A histidine on a helix of the toxin HicA lies at the centre of the site this antibody Fv is modelled to cover. The helix also offers a tyrosine, an isoleucine, a glutamine, an aspartate and an alanine, with strands and loops nearby. All the structures and outcomes here come from prediction, and none from experiment.

The HicA sequence: MKAAALLVRIRTKRQNVRFSDFVALIQALGFARDRQRGSHVAYHHACGAVLNIQNAGGEAKPYQIIQLLHVVDACGLKLK

The starting Fv: VH: EVQLVESGGGLVQPGGSLRLSCAASGFTFSRYEMSWVRQAPGKGLEWVSVIYLSGNTYYADSVKGRFTISRHNSKNTLYLQMNSLRAEDTAVYYCARVHMAADVWGQGTTVTVSS VL: DIVMTQSPSFLSASVGDRVTITCRASQGVKIYVAWYQQKPGKAPKLLIYAADYLHSGVPSRFSGSGSGTEFTLTISSLQPEDFATYYCQQYYSLRGSTFGQGTKLEIK

Co-folded model of the target and the binder:
């Protein structure tokens, strides 16, 4: 799913989100990867936000999606 | 089990200083943002400070310039340095783990600022 | 600062009642509101986050709703253990959070 479409979708539908699509969305919003420790990867943004995300059986968890949306809303993030 | 334990509260004179500690256990401390929340006797909850994973810190206007939040991740410890204490700083101080909202709380440590 | 105003400040109710507590934000906070329960001499407990997500282990009789500036906490059938003080919190602003003044829920 394209990043723009996923960003619209996750406002109302946060289940069945592929982890790879979620990572692509995070990066398209301007997050940079820090390091990976097992299944956790840290991402940081110039606005000061840090996300620790985990691949859960190939899917993003709803709470991780809410954390991303919080940063998008609070920092006014736009797709690159 | 996830646990937070505050310490370092006590009686202090106005203008004095005090450092609070919060020992964390049962979770990966370095993955969570942390906060201090206080409650004056018979009053409601007041947010005090937060430290983000980035290291950025923010403070309530009532404590800005006097209080400093910090953490030591390898010791699983959060700190609050309180300087230039005032009577209105008298409260129970709670350490809280932030996971969207404050999902784990300690039992608090009492700070009393009195002549 | 974003001011959170709860109503009512005090509520008297009977076991089995449906109870609603409201919280209004002085400016838009989207969905980023939490609700807490606090009993005397105890730390607060998280009930609801993101306006309507039930925190793990919280009984299903608790629910939340709202977005923007108006939020509600509902207890569908009041139990004896639900007599406590309830707080809303905005955490929308990354530069600072604020709590409502609290709602004390007492037995009628």
């Amino acid at each position: 799913m394209k990043a723009a479409a996923l960003l619209v979708r996750i406002r109302t539908k946060r289940q069945n989100v592929r982890f790879s699509d979620f990572v692509a969305l995070i990066q398209a919003l301007g997050f940079a990867r820090d390091r990976q420790r097992g299944s956790h990867v840290a991402y940081h943004h110039a606005c000061g936000a840090v996300l620790n995300i985990q691949n859960a059986g190939g899917e993003a968890k709803p709470y991780q999606i809410i954390q991303l949306l919080h940063v998008v809303d609070a920092c006014g993030l736009k797709l690159k | 089990e996830v646990q937070l334990v505050e310490s370092g509260g006590g009686l202090v004179q106005p203008g004095g200083s005090l450092r609070l500690s919060c020992a964390a256990s049962g979770f990966t401390f370095s993955r969570y943002e942390m906060s201090w929340v206080r409650q004056a006797p018979g009053k409601g909850l007041e947010w005090v400070s937060v430290i983000y994973l980035s290291g950025n810190t923010y403070y309530a206007d009532s404590v800005k310039g006097r209080f400093t939040i910090s953490r030591h991740n390898s010791k699983n410890t959060l700190y609050l340095q309180m300087n230039s204490l005032r009577a209105e700083d008298t409260a129970v101080y709670y350490c809280a783990r932030v996971h969207m909202a404050a999902d784990v709380w300690g039992q608090g440590t009492t700070v009393t600022v009195s002549s | 600062d974003i001011v959170m105003t709860q109503s009512p400040s005090f509520l008297s109710a009977s076991v089995g009642d449906r109870v609603t507590i409201t919280c209004r934000a002085s400016q838009g906070v989207k969905i980023y509101v939490a609700w807490y329960q606090q009993k005397p001499g105890k730390a607060p407990k998280l009930l609801i986050y993101a306006a309507d997500y039930l925190h793990s282990g919280v009984p299903s009789r608790f629910s939340g709703s709202g977005s923007g500036t108006e939020f509600t906490l509902t207890i569908s059938s009041l139990q004896p253990e639900d007599f406590a003080t309830y707080y809303c919190q905005q955490y929308y602003s990354l530069r600072g959070s604020t709590f409502g003044q609290g709602t004390k829920l007492e037995i009628k």

HC and LC mark the antibody's heavy and light chains, and residues without either label belong to HicA. Numbering runs sequentially along each chain, not by an antibody scheme.

At the outset, the light chain surrounds His70 and Asp73, with LC Lys30 forming a salt bridge to the aspartate. The heavy chain meets the helix at Tyr63 and Gln67, the strand at Gly48 and Val50, and a loop at His40. Each step mutates the template, meaning the best design so far.

The first mutation is HC Y52R, in CDR-H2, where the tyrosine has no lasting contact with HicA. With it, the antibody is predicted to grip the target better, and it becomes the template. The arginine makes no lasting contact either, but LC Tyr92 now reaches Ala74 and LC Leu94 reaches His70. The effect may be indirect, and the contacts do not show how it arises.

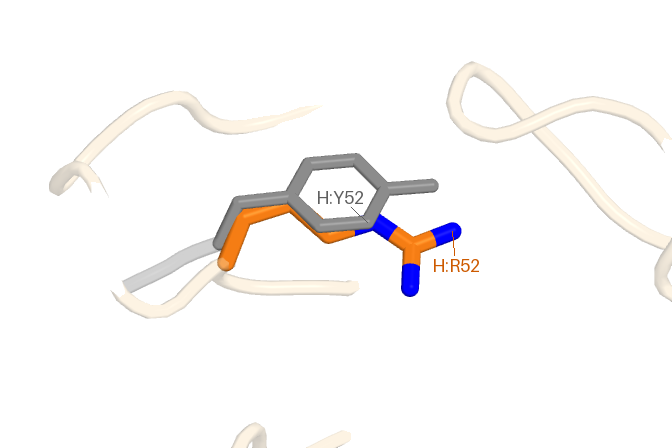
HC Y52R, with the old side chain in gray and the new one in orange; target residues, blue in these close-ups, are too distant to appear here. The close-ups each come from a single predicted structure, whose polar contacts are dashed; the text follows the consensus of the predictions, so the two can differ.

Step 2 pairs HC H99N with LC Y92L. HC His99, in CDR-H3, rests against Tyr63. LC Tyr92, in CDR-L3, lies against Asp73 and Ala74, hydrogen-bonds to the Asp73 backbone, and bonds to His70 through its own backbone. Predicted binding moves upward, and both mutations join the template. The asparagine stays against Tyr63 and adds hydrogen bonds to Tyr63 and Gln67, as suits a small amide. The leucine keeps only the backbone bond in this model, and LC Leu94 slips off His70. The new polar contacts could explain the gain, but the credit cannot be divided between the mutations.

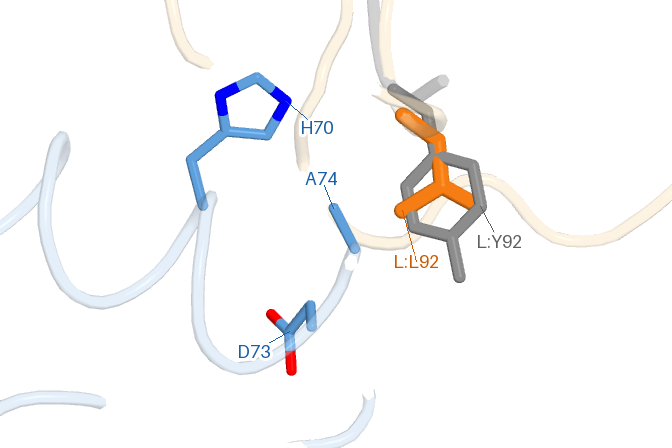
LC Y92L beside His70, Asp73 and Ala74.

Step 3 is LC Y91T. This CDR-L3 tyrosine presses against His70 while its backbone hydrogen-bonds to the same residue. The variant is predicted to lower affinity, so the template stands. Threonine retains the backbone bond but loses the packing, which suggests that the ring adds something by covering the histidine.

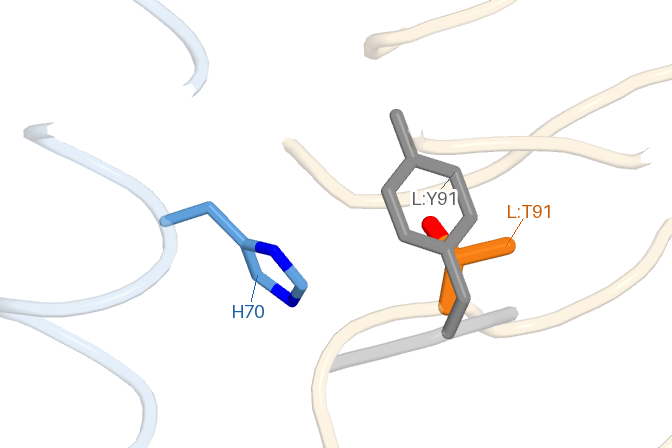
LC Y91T next to His70.

Step 4, HC N99M, replaces the asparagine that sits against Tyr63 and hydrogen-bonds to Tyr63 and Gln67. Versus the template, it is expected to bind about equally well, and the asparagine stays. Methionine gives up the hydrogen bonds but still touches Tyr63. Those bonds therefore look dispensable, perhaps because a greasy side chain against the ring compensates.

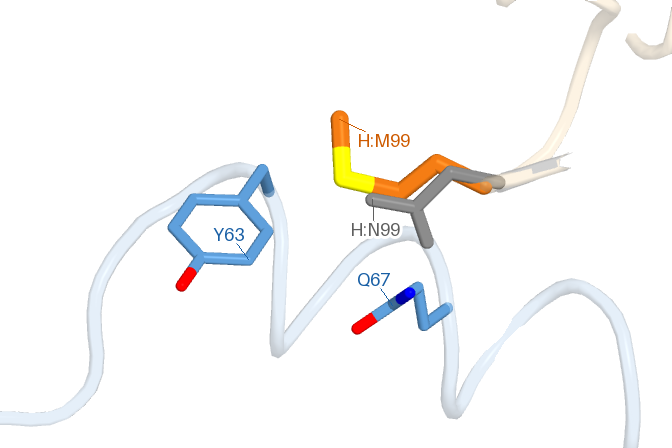
HC N99M with Tyr63 and Gln67.

Step 5 tries LC Y32L in CDR-L1. The tyrosine lies against His70 and Asp73, with hydrogen bonds to the Asp73 side chain and the backbone of Leu69 and His70. Introducing leucine sharply lowers predicted binding, and the mutation is dropped. Leucine still touches His70 and Asp73, but its side chain cannot hydrogen-bond, and the antibody shifts on the target. HC Ser54 leaves Gly48 and HC Asn99 loses its bond to Gln67, while HC Arg31 finds Gln54 and Gln67 and HC Met100 finds His70. The tyrosine's polar network probably helps hold the whole Fv in position.

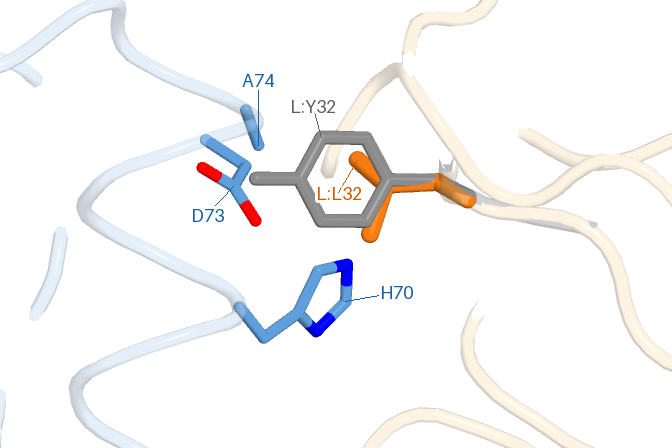
LC Y32L near His70, Asp73 and Ala74, with the old binder overlaid on the new pose.

Step 6 is LC L94V, at the CDR-L3 leucine that nestles against Ala74. With valine, the modelled grip is far weaker, and the template is unchanged. The new side chain only grazes Ala74. Valine is hydrophobic too, but it is a carbon shorter and branches closer to the backbone. An alanine does little to close a gap, so the antibody probably has to supply the reach.

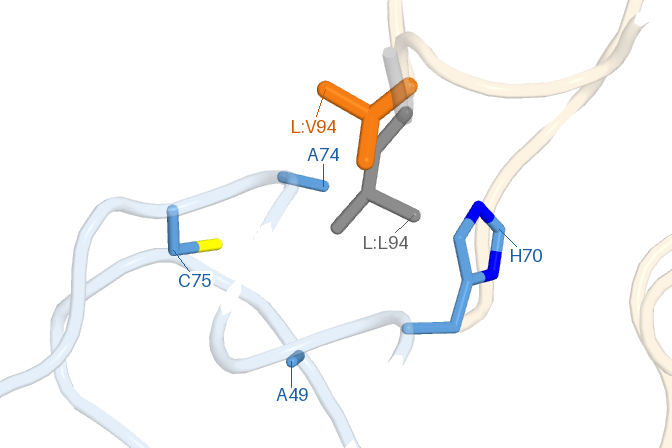
LC L94V among Ala49, His70, Ala74 and Cys75.

Step 7, HC N99Y, returns to the asparagine bonded to Tyr63 and Gln67. The predicted direction is downward, so the template stays. Tyrosine leans on both residues and hydrogen-bonds to neither. Lost bonds alone are an unlikely explanation, since methionine loses them without a clear cost. The larger, polar-tipped side chain may simply fit less well.

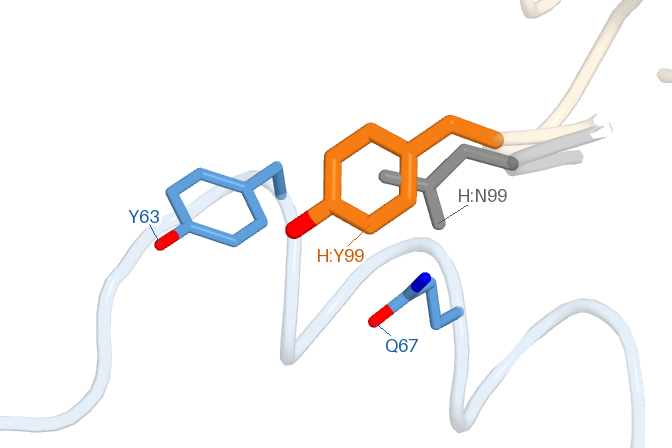
HC N99Y with Tyr63 and Gln67.

Step 8 combines LC Y91S and LC L94W, replacing the tyrosine on His70 and the leucine on Ala74. The pair is predicted to be strongly affinity-lowering and is not kept. Serine, like threonine, holds only the backbone bond to His70. Tryptophan spreads across Gly48, Ala49, Val71 and Ala74, yet this broader contact does not rescue the design. The indole may be too bulky, or the missing tyrosine may do most of the damage; the pair cannot tell us which.

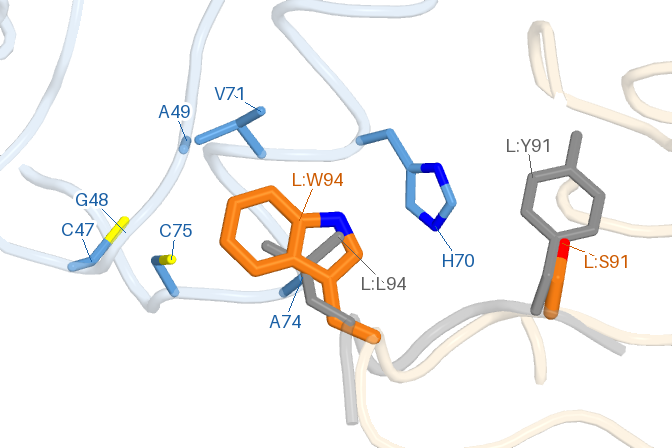
LC L94W and LC Y91S, with Gly48, Ala49, His70, Val71 and Ala74 among the surrounding residues.

Step 9 puts LC Y91M at the same tyrosine alongside His70. Versus the template, this variant is computed to bind worse, and the tyrosine stays. Methionine also keeps the backbone bond and loses the packing. Length and hydrophobicity seem insufficient here, and a flat ring is probably the better partner for the histidine.

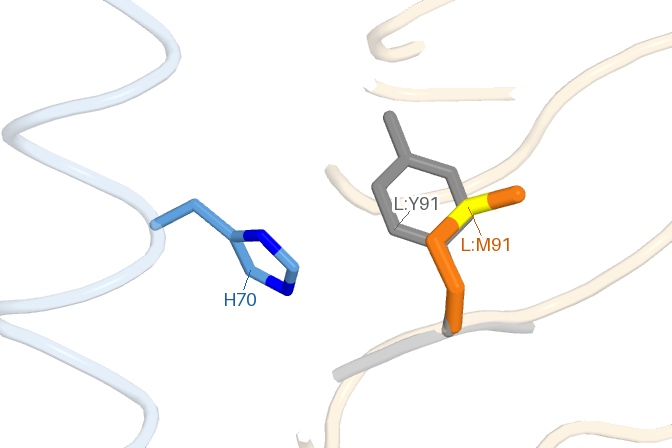
LC Y91M next to His70.

Step 10 is HC N99F, again at the asparagine facing Tyr63 and Gln67. Introducing it leaves predicted binding about intact, and the template does not change. Phenylalanine touches just Tyr63, as methionine does. An aromatic ring evidently can fit, so tyrosine's trouble may lie in its hydroxyl, which adds length and finds no hydrogen-bond partner on the target.

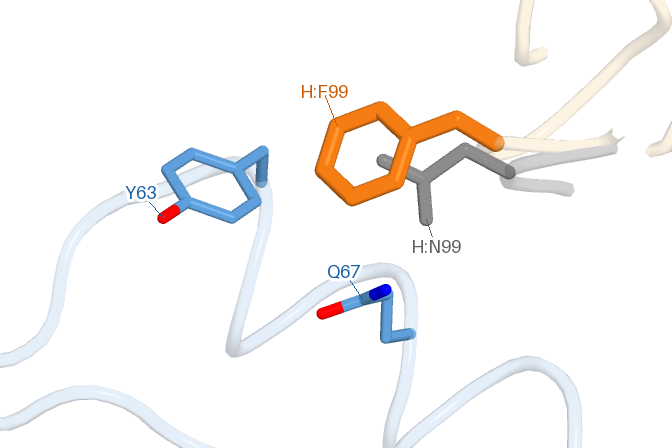
HC N99F with Tyr63 and Gln67.

Step 11 makes HC R31K and LC L92K together. In the template, HC Arg31 of CDR-H1 rests on His40 and hydrogen-bonds to both His40 and the Arg37 backbone. LC Leu92 has its backbone bond to His70. With both lysines, the antibody is predicted to grip worse, and neither is carried forward. HC Lys31 merely brushes His40 and Asn52, while LC Lys92 keeps the backbone bond and forms no salt bridge to nearby Asp73. Losing arginine's flat, hydrogen-bonding guanidinium group is a plausible cause, though neither mutation is tested alone.

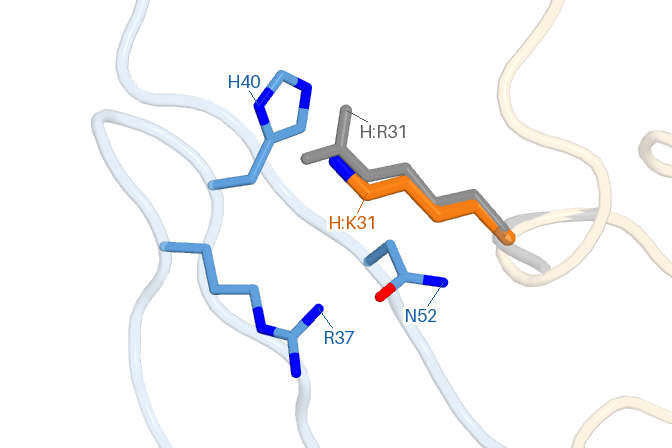
HC R31K near Arg37, His40 and Asn52.

Step 12, LC L94G, removes the side chain that meets Ala74. Predicted binding heads steeply downward, and the leucine stays. Glycine hardly reaches Ala74, and the changes spread: HC Arg31 lets go of His40, HC Ser54 loses its bond to Gly48, and LC Tyr53 picks up Pro62. Together with valine, this suggests that the leucine fills a space that helps seat the antibody. Glycine may also loosen the loop.

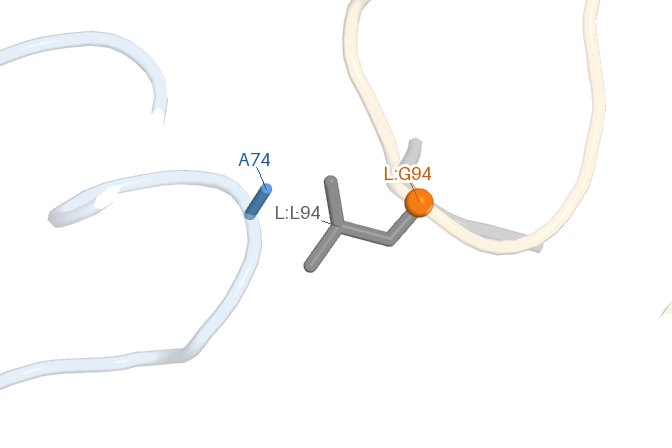
LC L94G near Ala74, with the old binder overlaid on the new pose.

Step 13 is LC S97A, at a CDR-L3 serine with no persistent contact with HicA. The variant comes out as affinity-preserving in the prediction, and the template keeps its serine. Alanine stays clear of the target too, so the hydroxyl appears to matter little.

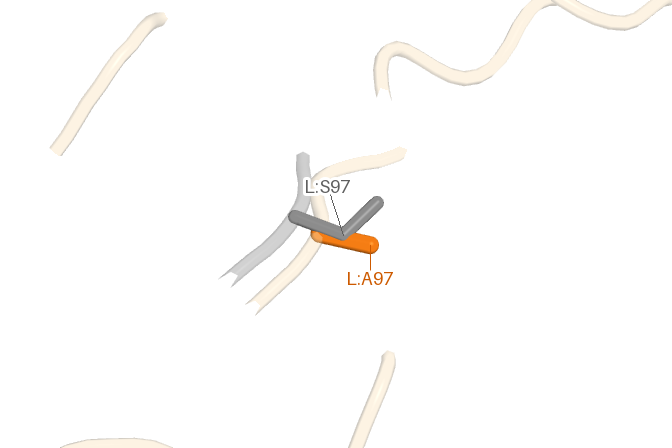
LC S97A, with no target residue near enough to draw.

Step 14 tries LC Y53Q in CDR-L2, where the tyrosine touches Ile66 and hydrogen-bonds to Arg14. Versus the template, the variant is predicted to bind better, and it becomes the new template. Glutamine keeps the Ile66 contact but drops the Arg14 bond, and HC Ser54 no longer packs against Gly48. These contacts do not explain the gain. A slimmer, more flexible side chain may sit more easily here, and the bond to Arg14 seems expendable.

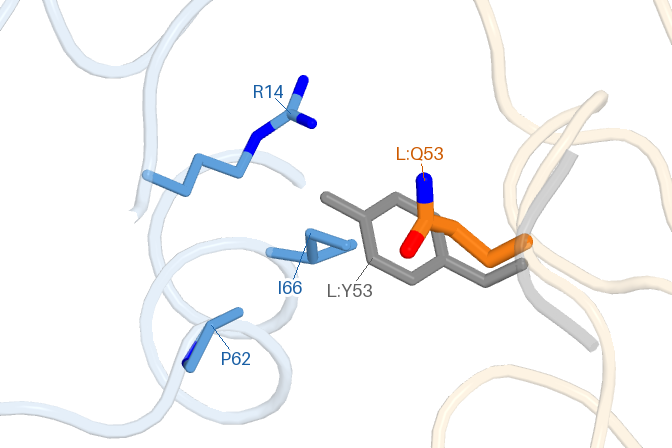
LC Y53Q with Arg14, Pro62 and Ile66.

Step 15 pairs LC Y49G with LC L92F. The framework residue LC Tyr49 skims Tyr63 and Ile66, while LC Leu92 now touches Asp73 as well as bonding to His70 through its backbone. Introducing both lowers predicted binding, so the template stands. Glycine loses those light contacts. Phenylalanine keeps the leucine's contacts and adds Ala74, and LC Leu94 regains His70. Removing a framework ring could undermine the neighbouring loops, but either mutation might be responsible.

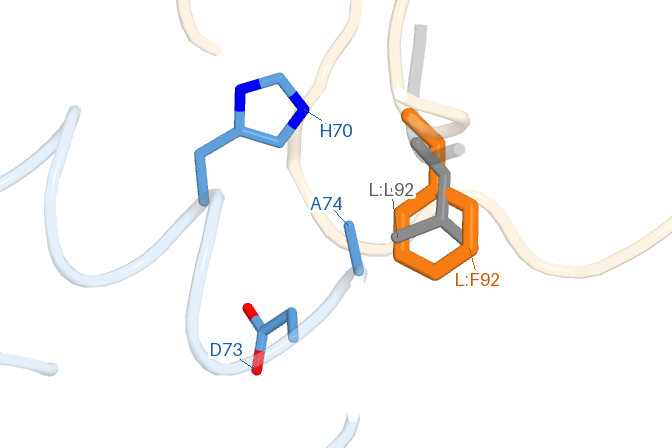
LC L92F beside His70, Asp73 and Ala74.

Step 16 is HC S54Q, at the CDR-H2 serine that hydrogen-bonds to the Gly48 backbone. With glutamine, the modelled grip is about the same, and the serine stays. The longer side chain bonds instead to the backbone of His45 and Ala49 and lies against Gly48 and Val50. The extra contact may be offset by the cost of holding a flexible side chain still.

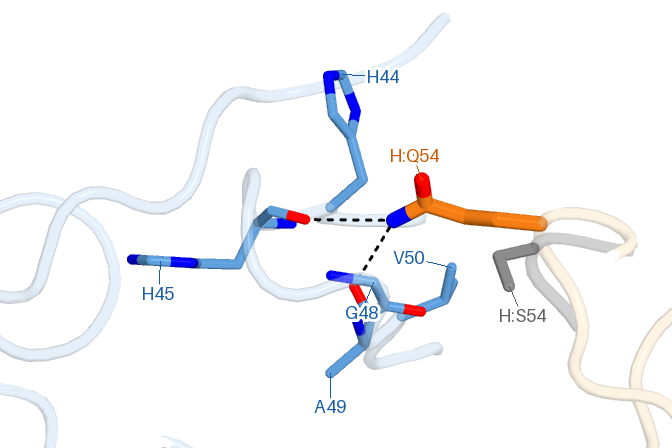
HC S54Q with His44, His45, Gly48, Ala49 and Val50.

The best design overall is the one from step 14, carrying HC Y52R, HC H99N, LC Y92L and LC Y53Q. It is predicted to bind far better than the starting Fv, and its interface is modelled with confidence.

Its sequence: VH: EVQLVESGGGLVQPGGSLRLSCAASGFTFSRYEMSWVRQAPGKGLEWVSVIRLSGNTYYADSVKGRFTISRHNSKNTLYLQMNSLRAEDTAVYYCARVNMAADVWGQGTTVTVSS VL: DIVMTQSPSFLSASVGDRVTITCRASQGVKIYVAWYQQKPGKAPKLLIYAADQLHSGVPSRFSGSGSGTEFTLTISSLQPEDFATYYCQQYLSLRGSTFGQGTKLEIK

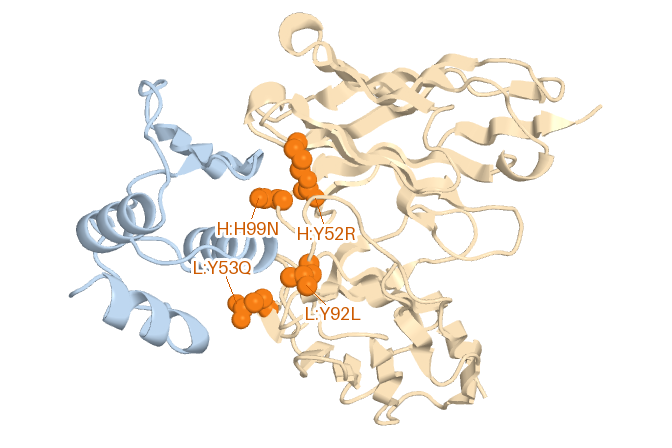
The final complex, with HicA in pale blue, the antibody in pale orange and the mutated side chains as orange spheres.

For this site on HicA, the predictions favor a light chain fitted closely around His70, Asp73 and Ala74. They want tyrosine at LC 32 for its hydrogen bonds to the helix, tyrosine at LC 91 to cover His70, and leucine at LC 94 to reach Ala74. Leucine at LC 92 goes with the best design, although the bond to His70 there comes from the backbone and survives every substitution tried. Glutamine is favored over tyrosine at LC 53, beside Ile66.

On the heavy chain, the predictions favor arginine at HC 52, for unclear reasons, and more tentatively at HC 31, against His40. HC 99 accepts asparagine, methionine or phenylalanine beside Tyr63, and HC 54 accepts serine or glutamine along the strand. LC Lys30 at Asp73, HC Met100 on the helix and HC Leu53 on Val50 also carry the interface but go untested.

The changes to avoid, by these predictions, are above all shrinking LC Leu94 or swapping LC Tyr32 for leucine, followed by removing the ring at LC 91 or placing tyrosine at HC 99. Extra contacts alone are no guarantee of better predicted binding.